# A minibinder for a DUF503 domain-containing protein

The target is a DUF503 domain-containing protein from Geothermobacter hydrogeniphilus.

Target sequence: MPVAAASATARSEGWGMIVGILRLELLLHGPQSLKEKRGLLKKLIARLRNRFPISIAEVDHQDCWQRAGLGIVVVGVESAPIERLADRLEEEIAHSGLAETGLRHFELLHYSGVDDSGCI

Starting binder: SERALRRELERLIREAERYPASAPILRRVRETLEAGRGERIRRGLNWGILKLEAFFTFMREEERRRQ

The predicted pose of the binder on its target:
Amino acid sequence: MPVAAASATARSEGWGMIVGILRLELLLHGPQSLKEKRGLLKKLIARLRNRFPISIAEVDHQDCWQRAGLGIVVVGVESAPIERLADRLEEEIAHSGLAETGLRHFELLHYSGVDDSGCI
Amino acid sequence: SERALRRELERLIREAERYPASAPILRRVRETLEAGRGERIRRGLNWGILKLEAFFTFMREEERRRQ
Repeated sequence: MPVAAASATARSEGWGMIVGILRLELLLHGPQSLKEKRGLLKKLIARLRNRFPISIAEVDHQDCWQRAGLGIVVVGVESAPIERLADRLEEEIAHSGLAETGLRHFELLHYSGVDDSGCI
Repeated sequence: SERALRRELERLIREAERYPASAPILRRVRETLEAGRGERIRRGLNWGILKLEAFFTFMREEERRRQ
């Protein structure tokens, strides 16, 4: 009996990418001016970049010194590690003493390479 | 500024095109930019930059794991 079970799925199953998108609102306690806010955020963002494999920037509330809207993106192959990373990121911010987290928006984008075969 | 963000994103796109694995992310980045206008264009540029920077971080981590 010929083995008709030759699977065309091996690369398709192993090459999907998941993009985690986190928008996080911060409440800032220390700054009394936009200049002080920018210094605080620069320090906080650098610390997070050093500890987590993420990209991160301020994406909202740039003209408000009491708040910041952070945008954070991470790419991976599994949802659960990305979700845990988002949780750890928020914990790191809370432990910094520099800001409190507020409104949180988190989203996962799943990319399949089945119809884009040959990419890996 | 919008112009500076656009220049940075264009640079990142050119770099990402060297990696076939970037294709799904680049498709999304381009779609987002085509839909934007005014303030939405600036947000789209920022998010596009973040997505491509995260892609490069992911590629560096994958390279380390193979070693």

All structures and binding effects here are computed estimates that await experimental confirmation.

## Helices 2 and 3 against the target's strands

The first design changes I to V at position 25, in the binder's helix 2, and F to I at position 55, in helix 3. I25 rests against target M17, V19 and Y111, and F55 against M17. Modeling suggests that the binder loses affinity. V25 reaches only Y111, I55 keeps M17, and a few helix 3 contacts disappear. The smaller side chains may fill this nonpolar patch less well. The starting binder remains the running best.

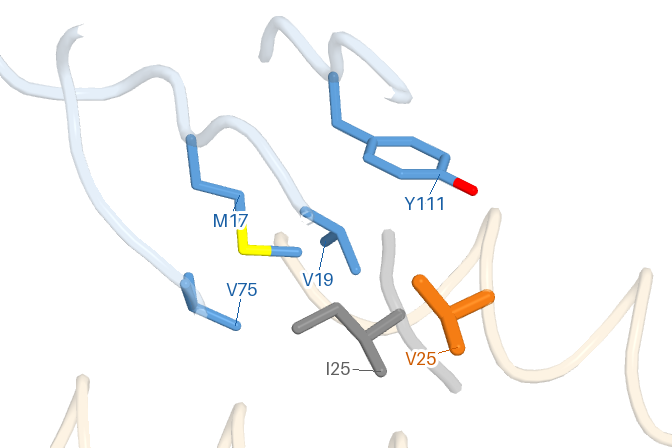
I to V at position 25 near target M17, V19 and Y111, with the old side chain gray, the new one orange and target residues blue. In every panel, a dashed line is a polar contact in that particular model; the text counts only contacts that most of the models share.

Next come R to W at position 28 and A to I at position 54. Binder R28 lies on target Y111, and A54 on V73 and V74. At first pass, the pair seems to hurt predicted binding badly. No reliable complex emerges. Alanine sits close to the target's strand, so isoleucine may not fit, though W28 could also be responsible.

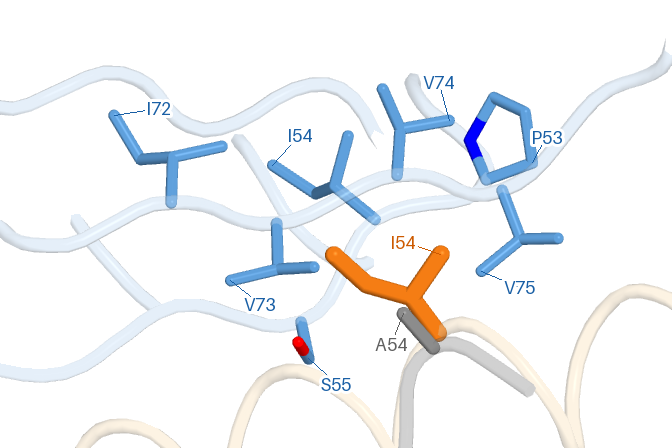
A to I at position 54, overlaid on the earlier pose near target S55, V73 and V74.

Another design makes N to A at position 46 and L to R at position 50. Binder N46 only grazes target V59, while L50 contacts S55, I56, A57, G71 and V73 and hydrogen-bonds to S55 through backbone. Per the model, affinity probably falls sharply. The binder's placement becomes uncertain, plausibly because a charge enters leucine's largely nonpolar site.

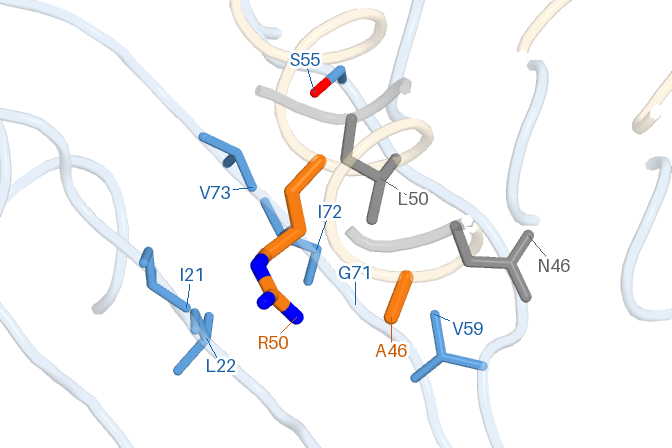
L to R at position 50 and N to A at position 46, overlaid on the earlier pose near target S55, V59 and V73.

Now we try R to L at position 28, which touches target Y111, and A to M at position 54, which touches V73 and V74. Modeling suggests a large loss of affinity. Again there is no dependable pose. Even flexible methionine may be too big here, but the loss of R28 again confounds the comparison.

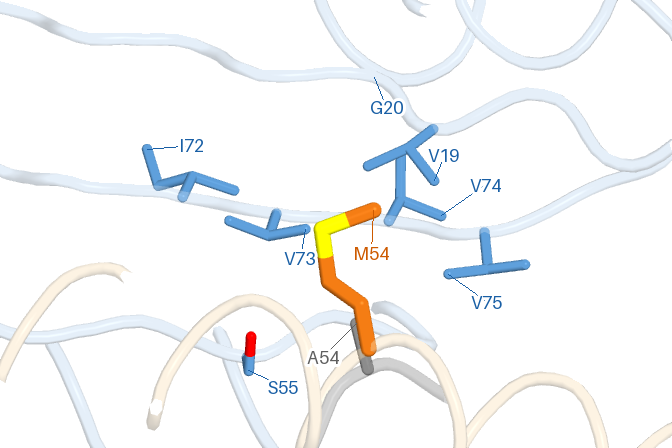
A to M at position 54, overlaid on the earlier pose near target V73, V74 and V75.

A single mutation, I to K at position 25, replaces the binder's contact with target M17, V19 and Y111. A quick look at the prediction shows much weaker binding. The model cannot settle on a complex, likely because these nonpolar neighbors offer little compensation for taking lysine's charge out of water.

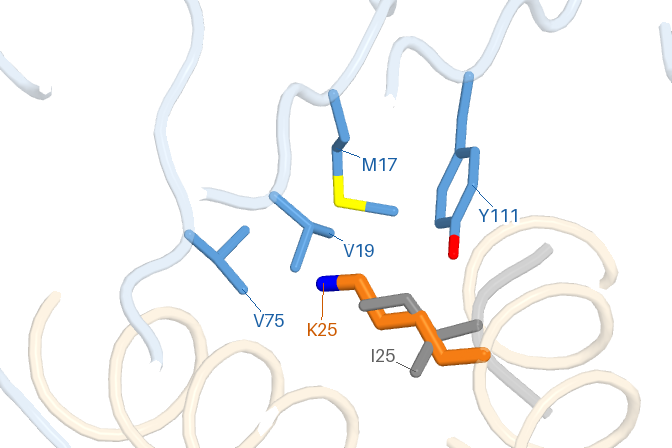
I to K at position 25, overlaid on the earlier pose near target M17, V19 and Y111.

## Along helix 3

This design combines E to D at position 53 with F to D at position 58. Binder E53 brushes target S55, and F58 covers M17, V75, G76 and V77. According to the model, the pair probably lowers affinity greatly. No convincing arrangement appears. A short, charged aspartate seems a poor substitute for a ring on that nonpolar surface.

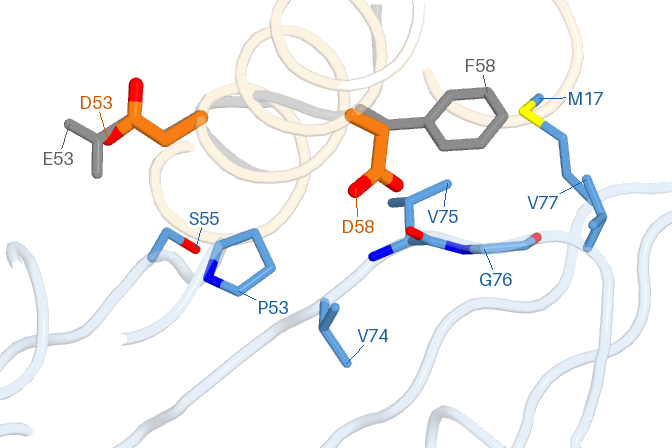
F to D at position 58 and E to D at position 53, overlaid on the earlier pose near target M17, S55 and V75.

The same sites next receive E to A at position 53, beside target S55, and F to Q at position 58, over M17 and V75 to V77. Modeling points to a steep drop in affinity. The pose is again unresolved. With neutral glutamine, charge at 58 cannot be the explanation; losing the ring, losing E53, or both may be.

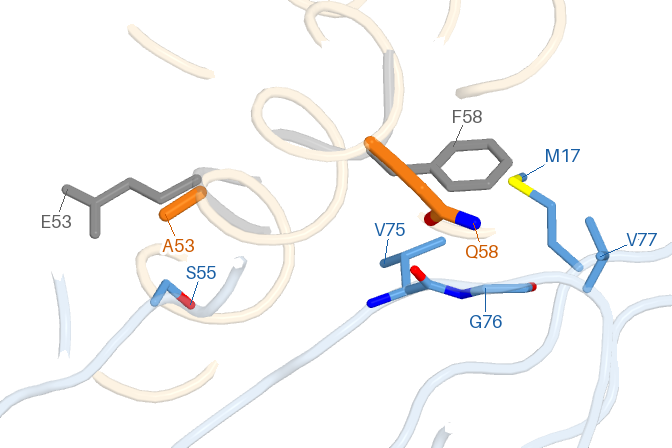
F to Q at position 58 and E to A at position 53, overlaid on the earlier pose near target M17, S55 and V75.

We then make W to N at position 47 and L to V at position 50. Binder W47 lies across target I21, G71 and V73, next to L50 on S55 to A57, G71 and V73. On a first reading, predicted binding suffers heavily. The model finds no trustworthy fit. Both side chains shrink, probably hollowing out the center of the interface.

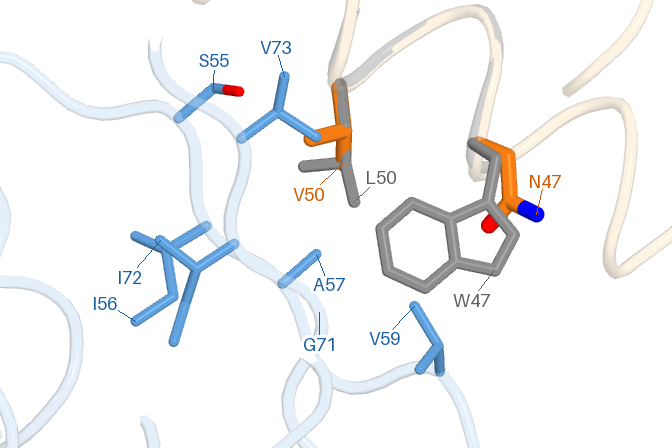
L to V at position 50 and W to N at position 47, overlaid on the earlier pose near target A57, G71 and V73.

## The start of helix 3 and its nonpolar face

The next mutation is R to E at position 43, where the binder's arginine forms a salt bridge with target D60. Per the model, it probably boosts affinity greatly. E43 pairs with target R23 and leans on V59, despite the nearby negative D60. R23 seems the more valuable partner, and it may have repelled the arginine. This design becomes the running best.

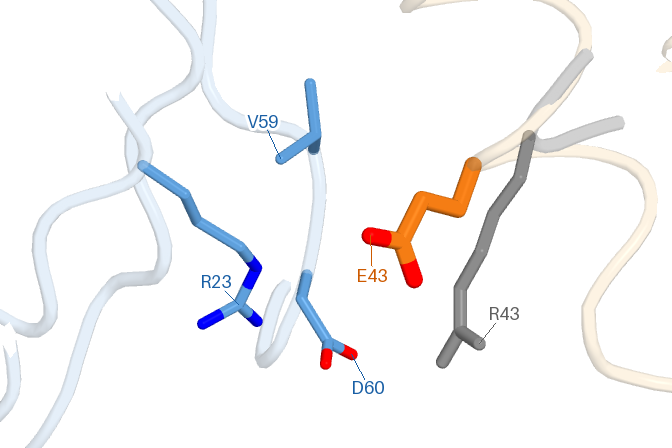
R to E at position 43, with target R23, V59 and D60.

Keeping E43, we add K to L at position 51 and F to H at position 58. Binder K51 touches target V73, and F58 spans M17 and V75 to V77. Modeling suggests that the binder gains affinity. L51 reaches I21 as well as V73, while H58 keeps only V75 and G76. Binder R28 gains a salt bridge with target E107 and contact with L109, and I25 leaves Y111. Leucine plausibly suits its nonpolar neighbors, and histidine preserves a flat ring, but their contributions cannot be separated. Both join the running best.

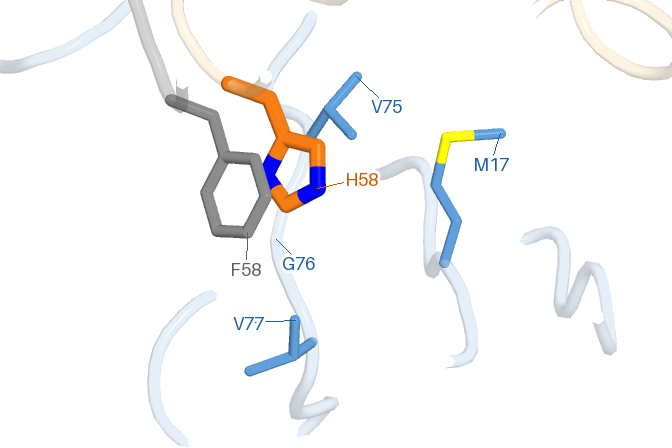
F to H at position 58, with target M17, V75, G76 and V77.

The following design has L to F at position 51 and E to Y at position 53. Binder L51 sits on target I21 and V73, and E53 skims S55. At first pass, the pair seems to hurt predicted binding. F51 adds target V19, and Y53 still hardly meets S55. These contacts do not explain the decline: touching more residues need not mean fitting better.

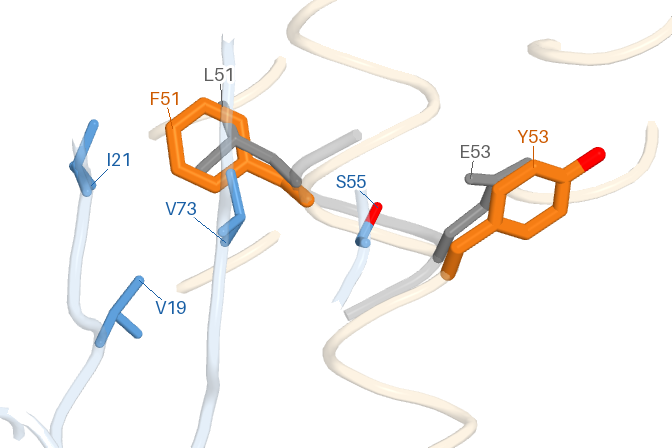
L to F at position 51 and E to Y at position 53, with target V19, I21, S55 and V73.

Next is W to S at position 47 alone. In the running best, this tryptophan spans target I21, R23, V59, G71 and V73. The model indicates that affinity probably drops sharply. S47 makes no lasting contact, and binder E43 and L51 lose V59 and V73, respectively. The broad ring appears both to cover the strands and to support neighboring contacts.

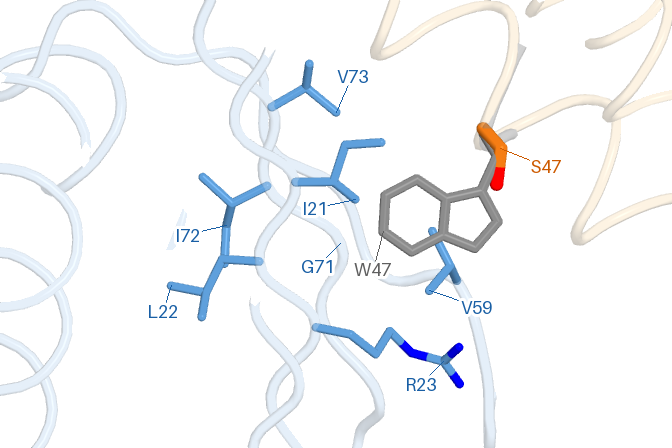
W to S at position 47, with target I21, R23, V59, G71 and V73.

Now come E to Y at position 43 and L to G at position 51. Binder E43 pairs with target R23 and touches V59, while L51 contacts I21 and V73. Modeling suggests that the binder loses affinity. Y43 rests on V59 and D60, G51 scarcely reaches V73, and binder E53 gains a hydrogen bond to target S55. The missing salt bridge, the missing leucine or glycine's poor fit to helices could each contribute.

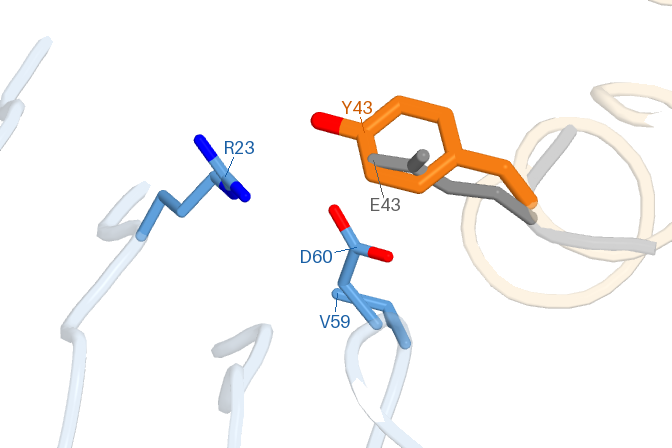
E to Y at position 43, with target R23, V59 and D60.

Another design makes E to K at position 43, the partner of target R23, and F to T at position 55, which touches M17. A quick pass predicts much weaker binding. K43 bridges to D60, as the original arginine did, and T55 still meets M17. This fits a preference for negative charge near R23, although the smaller T55 may share the cost.

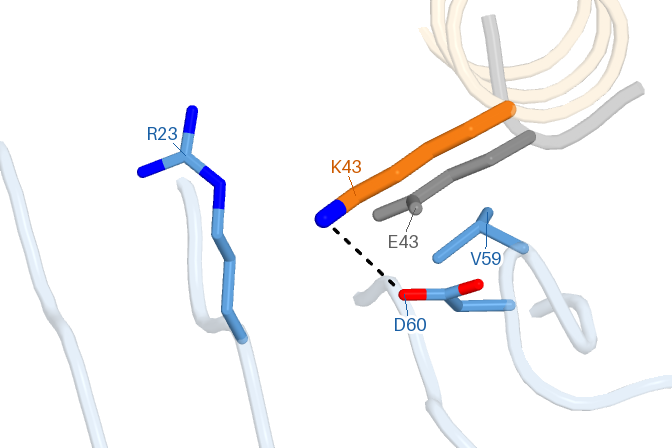
E to K at position 43, with target R23, V59 and D60.

## The middle of helix 3 and the interface rim

We next combine A to L at position 54 with F to D at position 55. Binder A54 contacts target V73 and V74, and F55 contacts M17. Per the model, affinity probably falls a long way. The complex is no longer well defined. Crowding at 54 and a charge beside M17 are both plausible causes.

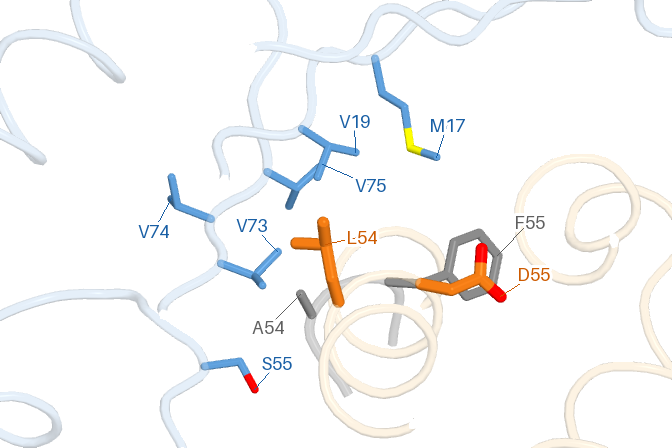
A to L at position 54 and F to D at position 55, overlaid on the earlier pose near target M17, V73 and V74.

This design carries N to R at position 46 and F to N at position 56. Binder N46 lightly touches target E58, V59 and Q62, while F56 has no consistent target contact. Modeling suggests a gain in affinity. R46 lies along V59 and Q62, and N56 stays clear of the target. Binder E53 now hydrogen-bonds to target S55, while I25 loses M17 and A54 loses V74. Arginine's reach may help, though N56 could act indirectly. Both mutations enter the running best.

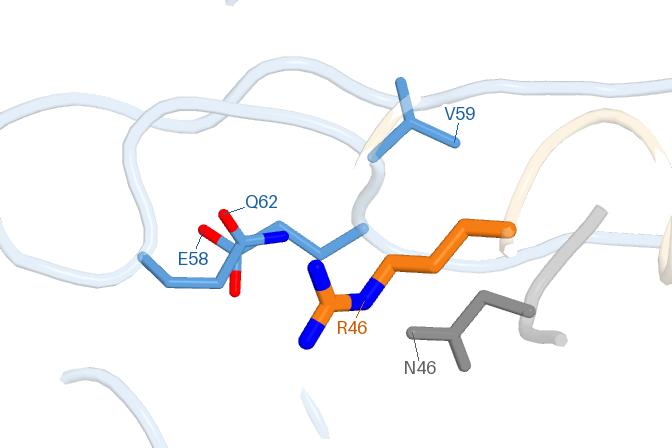
N to R at position 46, with target E58, V59 and Q62.

Next are P to R at position 24, which rests on target Y111, and A to K at position 54, which rests on V73. At first look, the pair seems to weaken predicted binding severely. R24 contacts target Y111 and I120 and hydrogen-bonds to the H110 backbone. K54 bonds to the target's P53 backbone and touches its I54, S55 and V73 to V75. Yet binder L50 loses V73 and H58 loses G76, suggesting that lysine pries the helix away, though R24 may also matter.

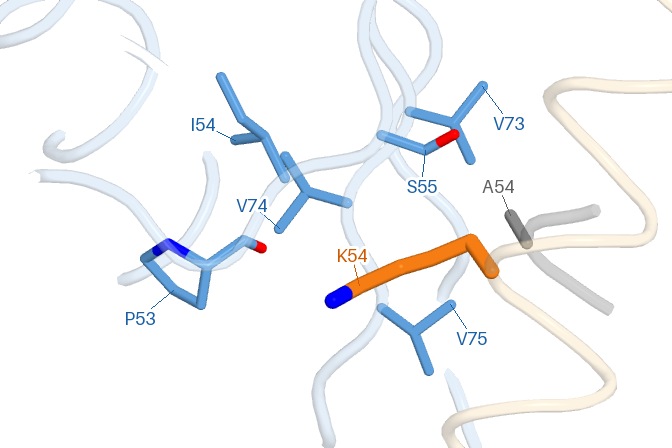
A to K at position 54, with target P53, S55, V73 and V75.

The mutation E to W at position 53 replaces the binder residue that hydrogen-bonds to target S55. According to the model, it probably lowers affinity greatly. No credible pose remains. Tryptophan may be too bulky for this polar edge; the earlier design with tyrosine here also declined, but kept its pose.

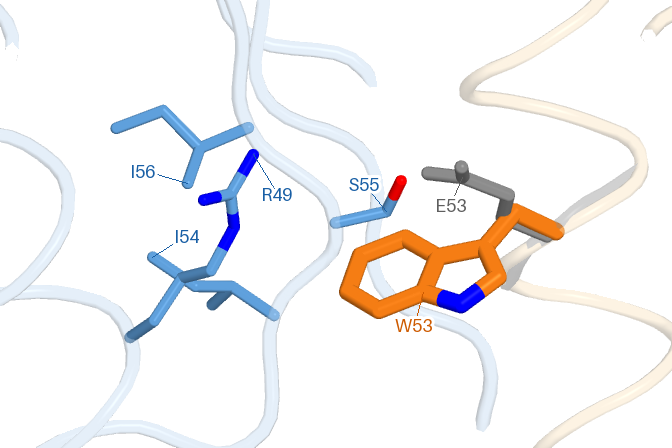
E to W at position 53, overlaid on the earlier pose near target R49, I54 and S55.

## What this target wants from a binder

The best design overall carries E43, R46, L51, N56 and H58. It has a confidently modeled interface and is predicted to bind far better than the start.

Final binder: SERALRRELERLIREAERYPASAPILRRVRETLEAGRGERIREGLRWGILLLEAFNTHMREEERRRQ

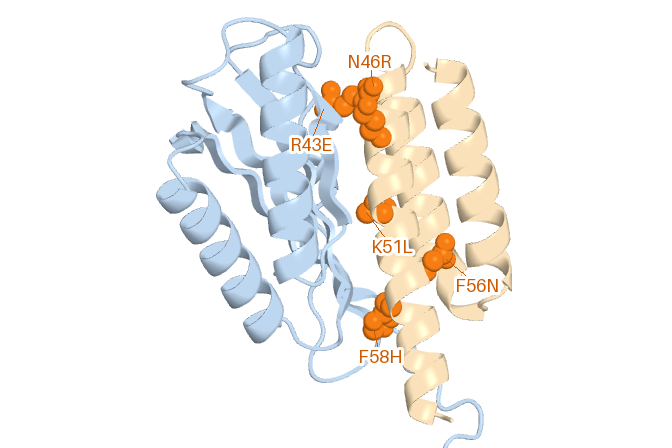
The final complex, with the target pale blue, the binder pale orange and side chains that differ from the start as orange spheres.

The predictions favor a nonpolar helix 3 face against the target's strands: a broad tryptophan at binder position 47 and leucines at 50 and 51, around target I21, G71 and V73. They favor alanine at 54, phenylalanine at 55 against target M17, and a ring at 58 over V75 and G76. On helix 2, they favor nonpolar I25 against target V19, with P24 on Y111 and R28 paired with E107.

At the rim, the clearest predicted gain comes from glutamate at binder position 43, facing target R23. The favored design also has a long arginine at 46 and keeps E53 beside target S55.

The predictions argue against positive charge at 43, charge at 25 or 50, shrinking W47, large rings at 53 and anything bigger than alanine at 54. The preferences at 25, 43, 47 and 53 have support from single mutations; the others come from paired changes and are less certain.